User: The target is ribosomal-protein-alanine N-acetyltransferase from Bacteroidota.

Target sequence: MNLPPYDKFPEIDSETIILREIQDDDIKDVVEISFYDAMPALTVENAKEMQDRINLDYQNGSSIHWGIANKQTNQIMGTLGYYRGFDHGIGELGCVLKSEFYGKGFMTTAMKLAAEFGINYMVLQK

Starting nanobody, numbered sequentially like the target: EVQLVESGGGLVQAGGSLRLSCVASGITVSIAFLAWYRQPPGNERDWVATIAMVFIGYADSVKGRFTVSRDNAKNTLYLQMNSLEPEDTATYYCWDHFNRIWGQGTLVTVSS

Backbone model:
């Protein structure tokens, strides 16, 4: 398997979205979808702390998380990632969109891209 | 306009059970990101449980005793609280994470 961390954070794009690294200046715009271990972030400061823990998990090879950005505007519409490690070659995807972006195919597209990355690049079993 | 209205609180003896309700309007509970918090007298609000479209989670202090659920037809979030202890005494709030809105709260008092 080819597990995180990588030399360069892997961006993945399609016609409508790009899966990219969440930046510090994104945090204020994603509080409403920020959480760690099921606990929601109530403030921007909480969301930053949670993102730091997610980044640490990435560095330890136990997760990878992307922002789901609109390809035209670079606006973060949601988040997606493998969040429960990769034991036995199994990755589990989780995805959350901001409510105004549901029902437009963004979640389906994002999950397909990440699943293909997991199988083809990370060489997960499933 | 998004509104959350909690109900079901009251006085209960230790070991007893209560079910709290949070009726939502202006959102669809089946795709929402909702949580229960509680604020014990004189303390900060503590996270209790979360239910979102694809996951559920609980604070360690309530695992095995509390169950969060929803009824999509009634657009209502529930918290089933079993084996209640005096330390569970608090005002309980529902939280809509997407819209960052609190309900008004419902008081639960657990007597010994």
């Amino acid at each position: 398997m080819n597990l995180p961390p990588y030399d360069k954070f892997p961006e993945i794009d399609s016609e409508t979205i790009i899966l990219r690294e969440i930046q510090d200046d994104d945090i204020k715009d994603v509080v409403e979808i920020s959480f760690y271990d099921a606990m929601p972030a109530l403030t921007v400061e909480n969301a930053k702390e949670m993102q730091d823990r997610i980044n640490l998990d990435y560095q330890n090879g136990s997760s990878i998380h992307w922002g789901i950005a609109n390809k035209q505007t670079n606006q973060i519409m949601g988040t997606l990632g493998y969040y429960r490690g990769f034991d036995h070659g199994i990755g589990e995807l989780g995805c959350v969109l901001k409510s105004e972006f549901y029902g437009k195919g963004f979640m389906t597209t994002a999950m397909k891209l990440a699943a293909e990355f997991g199988i083809n690049y990370m060489v997960l079993q499933k | 306009e998004v509104q959350l209205v909690e109900s079901g609180g009251g006085l209960v003896q230790a070991g007893g059970s209560l079910r709290l309700s949070c009726v939502a309007s202006g959102i669809t509970v089946s795709i929402a990101f909702l949580a229960w918090y509680r604020q014990p007298p004189g303390n900060e609000r503590d996270w209790v449980a979360t239910i979102a479209m694809v996951f559920i989670g609980y604070a360690d202090s309530v695992k095995g005793r509390f169950t969060v659920s929803r009824d999509n037809a009634k657009n209502t979030l529930y918290l089933q609280m079993n084996s209640l202890e005096p330390e569970d005494t608090a005002t309980y709030y529902c939280w809509d994470h997407f819209n960052r809105i609190w309900g008004q709260g419902t008081l639960v008092t657990v007597s010994s």

Model: All structures and binding effects here are computed, and only experiments could confirm them.

User: What consequence do A35G and R100K in the binder have for binding?

Model: Binding is predicted to become much weaker. A35 only grazes target P40, while R100 in CDR3 hydrogen-bonds to the backbone of target L42. The variant has no reliable pose. Glycine may loosen the fold, or the shorter lysine may miss that bond.

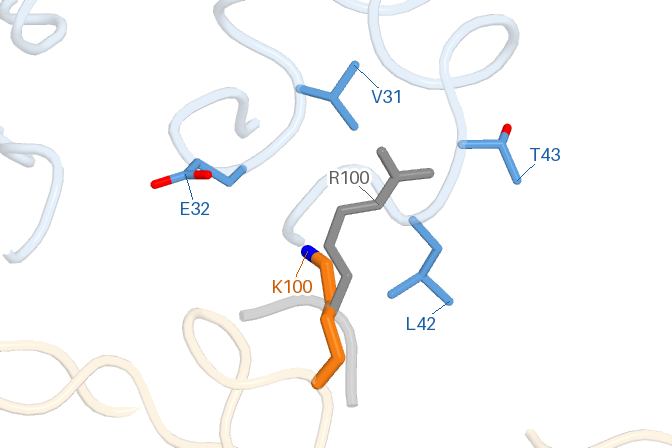
R100K near target E32 and L42, with the old side chain gray, the new one orange and target residues blue. Here and below, any dashes link polar atoms that lie close in one sampled model; the description keeps to bonds found in a majority of the models.

User: With I31V and F55V, would the complex be more or less stable?

Model: About equally stable, as modelled. In CDR1, V31 keeps isoleucine's contact with target Y102 and adds a backbone hydrogen bond to it. In CDR2, V55 rests on target F35 and A38 as phenylalanine does, and also meets G94. Smaller hydrophobic side chains seem tolerated, but the starting design stays.

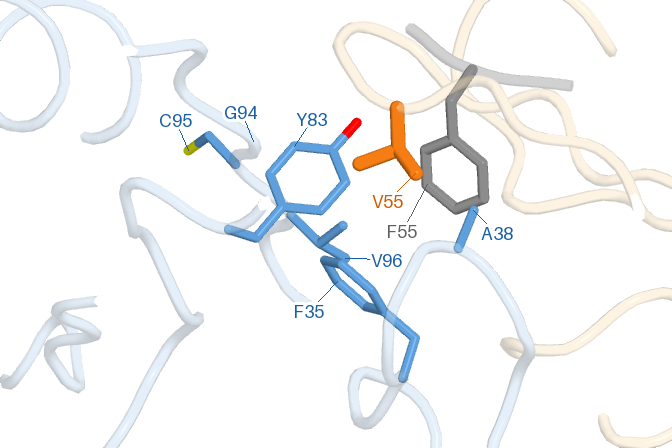
F55V beside target F35, A38 and G94.

User: In which direction do F55W and F98V shift affinity?

Model: Downward; predicted affinity drops. W55 keeps target F35 and A38 and adds Y83 and G94. In CDR3, F98 lies against target I33, V96, S99 and Y102, whereas valine reaches only K98 and S99. Binder W95 also loses target P40. Giving up that packing with no polar bond in return may be the cost, though tryptophan could contribute.

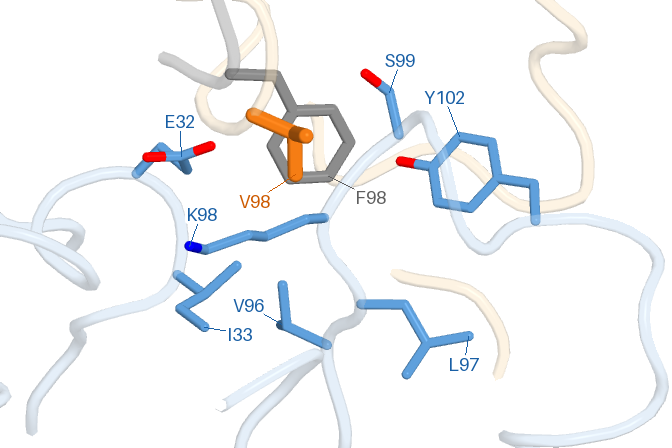
F98V among target I33, V96, K98, S99 and Y102.

User: What do F55H and G57D do to binding?

Model: Predicted binding becomes far weaker, with no dependable pose. Histidine makes the side chain lying on target F35 and A38 more polar. Aspartate replaces a CDR2 glycine that hardly meets target A38, bringing negative charge near the target's D37. Either could be unfavorable.

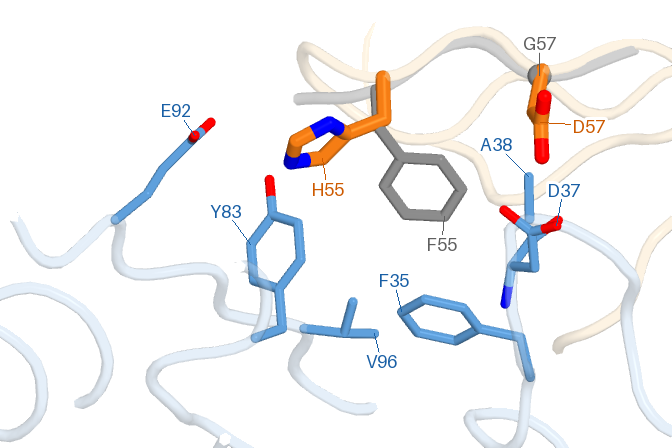
F55H and G57D overlaid on the earlier pose, near target F35, D37 and A38.

User: Would H97Y and F98M make the complex more or less stable?

Model: Much less stable, by prediction. H97 in CDR3 hydrogen-bonds to the target backbone at V31, S34 and A41 and contacts E32 and P40. Tyrosine may be too large there, while methionine removes F98's ring from target V96 and Y102. Without a credible pose, these remain inferences.

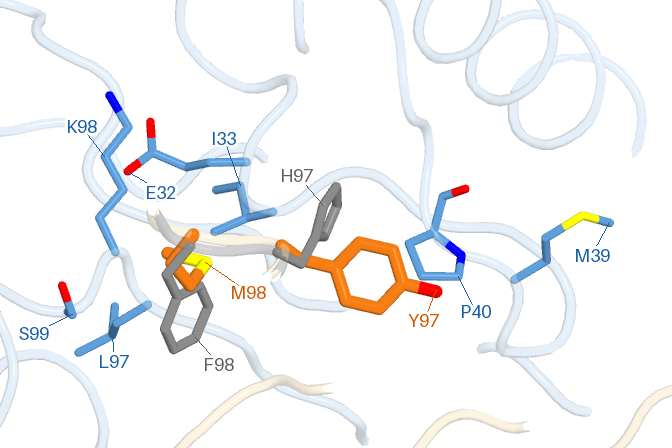
H97Y and F98M overlaid on the earlier pose, near target E32, P40 and S99.

User: Which way does affinity move with I31V, F33E and G57Q?

Model: Sharply downward in the prediction, and no pose is convincing. I31V, beside target Y102, was tolerated earlier, so suspicion falls on the others. Glutamate puts a charge where F33 in CDR1 covers the nonpolar target residues F35 and P40, and glutamine adds bulk near target A38.

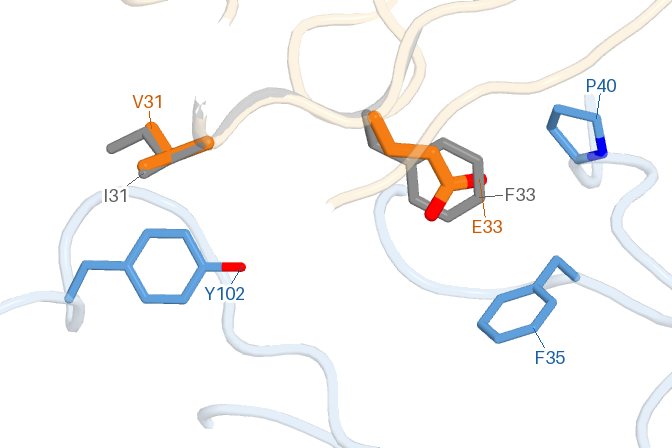
F33E and I31V overlaid on the earlier pose, near target F35, P40 and Y102.

User: How do F55Q and G57M affect binding?

Model: It is expected to become much weaker, and the binder cannot be placed reliably. Glutamine offers a polar amide to target F35 and A38 in place of a hydrophobic ring. Position 57 also loses its glycine again, whose small size or flexibility may matter to CDR2.

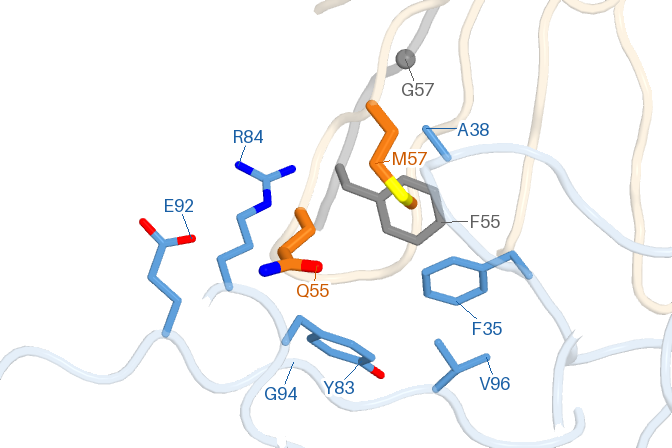
F55Q and G57M near target F35, A38 and Y83.

User: Is the complex more or less stable with F55L and W95Y?

Model: More stable, as computed, so this becomes the best design so far. L55 keeps target F35 and A38 and adds Y83, suggesting that leucine suits this nonpolar patch. In CDR3, Y95 keeps tryptophan's contact with target L42 but gives up P40.

Nearby, binder V54 gains a backbone-to-backbone hydrogen bond with target C95, and binder F33 trades target F35 for E32 and I33. Binder H97 loses its bond to target V31. Neither mutation can be credited alone, and both carry forward.

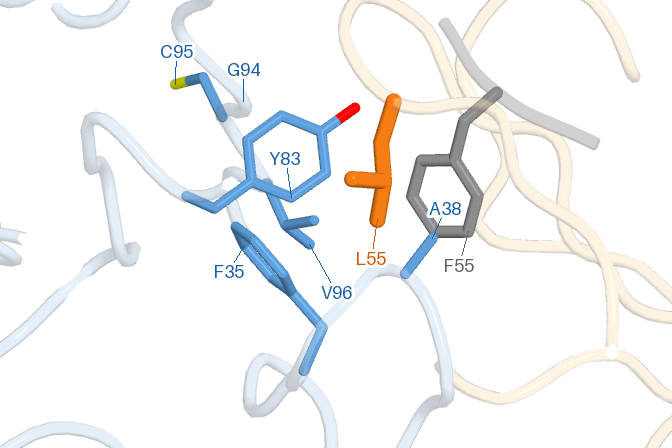
F55L beside target F35, A38 and Y83.

User: Where do F33R, V54L and G57E take affinity?

Model: Predicted affinity falls steeply, with no trustworthy pose. F33 sits against target E32, I33, P40 and V96, a mostly nonpolar site that probably suits arginine poorly. Leucine enlarges V54 where it meets target C95 and M111, and glutamate replaces the glycine near target A38 and R84. Any of these could contribute.

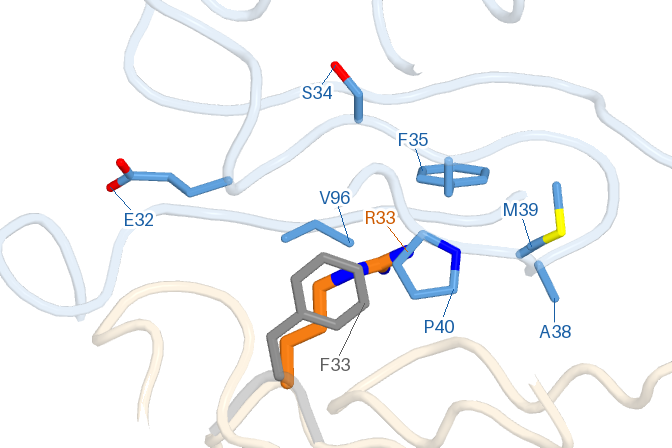
F33R overlaid on the earlier pose, near target E32, P40 and V96.

User: What consequence do I31D, F33W and H97W have?

Model: Modelled binding becomes far weaker, and the pose is unresolved. Aspartate replaces a hydrophobic contact with target Y102 by a charge. The tryptophans enlarge both F33 and H97, which each touch target P40, so crowding is plausible.

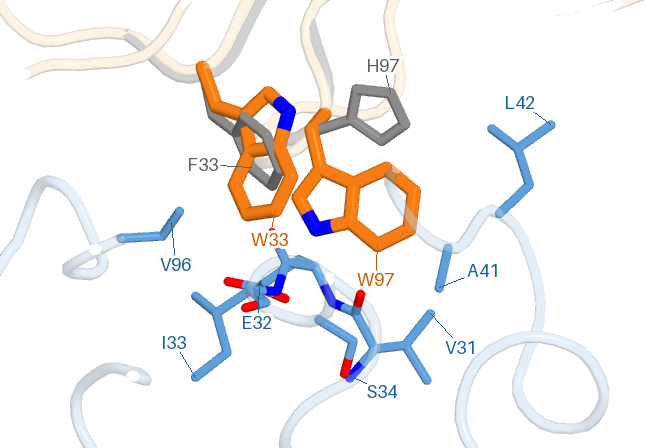
F33W and H97W overlaid on the earlier pose, near target E32, A41 and V96.

User: Would I31L and V54G leave the complex more or less stable?

Model: Much less stable, the prediction says. L31 still lies on target Y102 and adds a backbone hydrogen bond to it. G54 keeps the backbone bond with target C95 but loses valine's packing against C95 and M111. That loss may matter when nothing makes up for it, but the leucine could also be responsible.

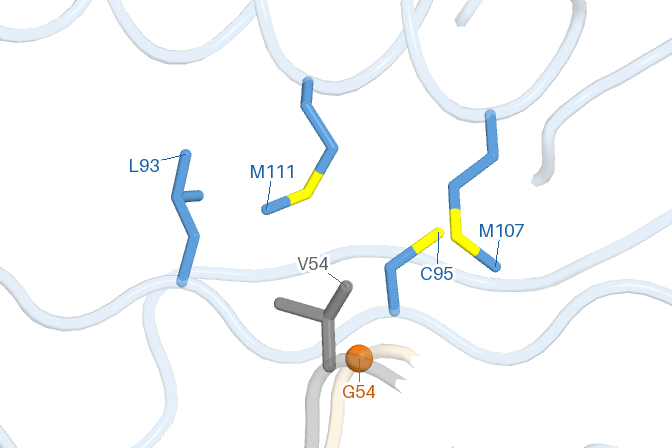
V54G near target C95, M107 and M111.

User: In which direction do T50L, M53V and L55H shift affinity?

Model: Strongly downward, as predicted, with no reliable pose. All are in CDR2. Leucine lacks the hydroxyl with which T50 bonds to the backbone of target A38. Valine has less reach than M53, which contacts target Y102 and M107. Histidine again brings polarity to target F35. Their separate effects are unknown.

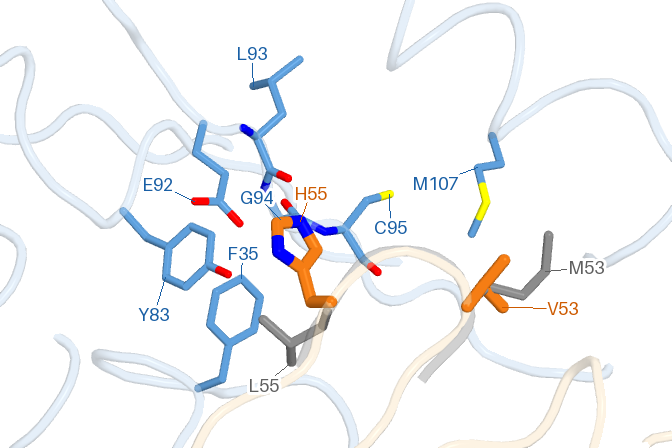
L55H and M53V overlaid on the earlier pose, near target F35, Y83 and M107.

User: What happens to binding with V54G, H97N and F98T?

Model: It is predicted to become stronger, and all three carry forward in the new best design so far. G54 gives up target C95 and M111 and forms a backbone hydrogen bond to Y83, while binder M53 takes over the backbone pairing with C95 and leaves Y102.

N97 keeps target P40 but loses histidine's contact with L42 and bond to A41. T98 exchanges packing along target V96 to S99 for a hydrogen bond to Y102, and binder N99 gains one to target S99. These new bonds may offset the lost packing. V54G also appeared in a much poorer variant, so its effect may depend on the accompanying mutations.

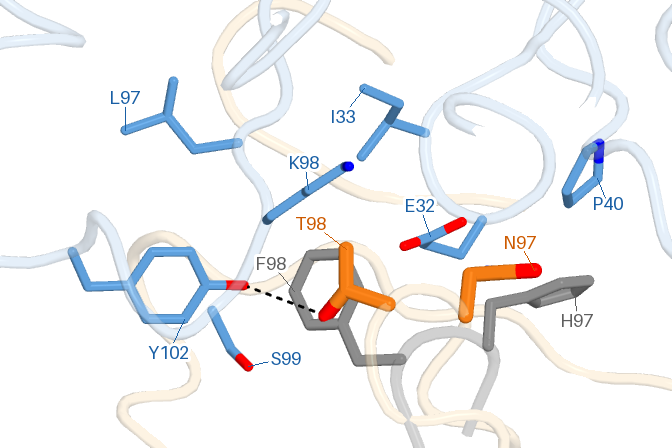
F98T and H97N near target P40, S99 and Y102.

User: With G54K and R100H, is the complex more or less stable?

Model: Far less stable, as modelled. K54 loses glycine's bond to target Y83 and finds no lasting partner. Binder M53 and I56 lose their backbone bonds to target C95 and Y83, suggesting that lysine disturbs CDR2. H100 still touches target E32, but the mostly neutral histidine loses arginine's salt bridge to it.

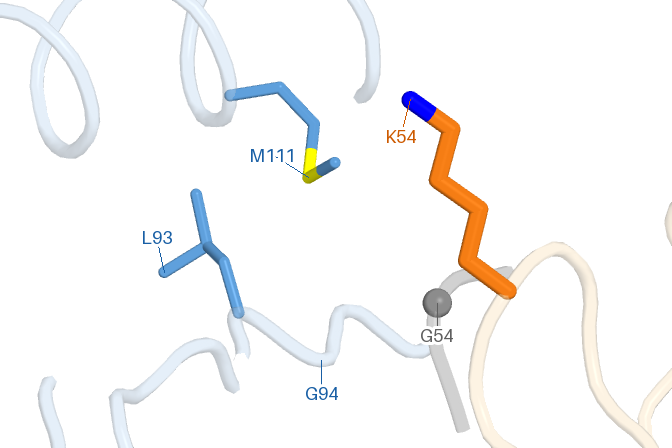
G54K near target L93, G94 and M111.

User: Which way do I31L, M53A and G57K move affinity?

Model: Computed affinity drops sharply. L31 keeps target Y102 and M107. A53 retains the backbone bond to target C95 and contact with M107, but cannot reach M111. K57, unlike glycine, contacts target M39 and forms a salt bridge with D37. Meanwhile, binder framework residues Y37 and W47 lose target L42 and P40, respectively. The new charge pair evidently does not outweigh the other changes.

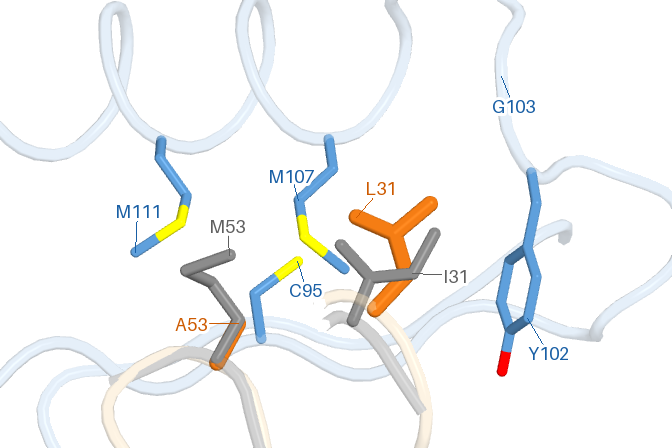
M53A and I31L near target C95, Y102, M107 and M111.

User: What consequence do F33L, M53F and T98S have for binding?

Model: Predicted binding becomes much weaker. L33 keeps target P40 and V96 but loses E32 and I33. F53 has the same partners as methionine: target C95, M107 and M111. S98 bonds to the backbone of target L97 instead of to Y102. The changes at 33 and 98 are plausible causes, though the contacts do not fully explain so large a drop.

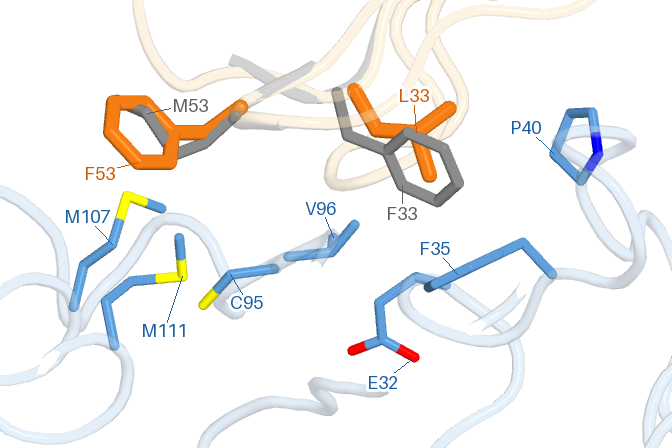
F33L and M53F near target E32, P40, V96 and M107.

User: Which design is best overall, and what does this target want?

Model: The best carries V54G, F55L, W95Y, H97N and F98T. It is predicted to bind far better than the starting design, with a confidently modelled interface.

Final sequence: EVQLVESGGGLVQAGGSLRLSCVASGITVSIAFLAWYRQPPGNERDWVATIAMGLIGYADSVKGRFTVSRDNAKNTLYLQMNSLEPEDTATYYCYDNTNRIWGQGTLVTVSS

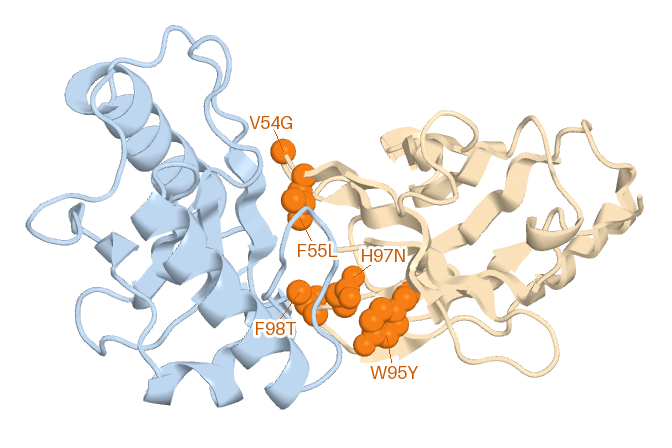
The whole final complex, with the target pale blue, the binder pale orange and side chains that differ from the start as orange spheres.

The predictions favor hydrophobic cover for the target's loop from E32 to L42, supplied by binder F33, Y37, W47, L55 and Y95. Binder I31 and M53 supply nonpolar contacts around target Y102, M107 and M111. In CDR2, the favored arrangement has backbone bonds from M53, G54 and I56 to target C95, Y83 and R84, with T50 bonding to target A38. In CDR3, it has a compact N97 on target P40, T98 and N99 hydrogen-bonding to target Y102 and S99, and a positive R100 paired with target E32.

The predictions argue against polar side chains at binder position 55, charges at 33 or 54, large aromatics at 97, and replacing F33, M53, G57 or R100. Every variant changes several positions at once, so these preferences are inferred from combinations.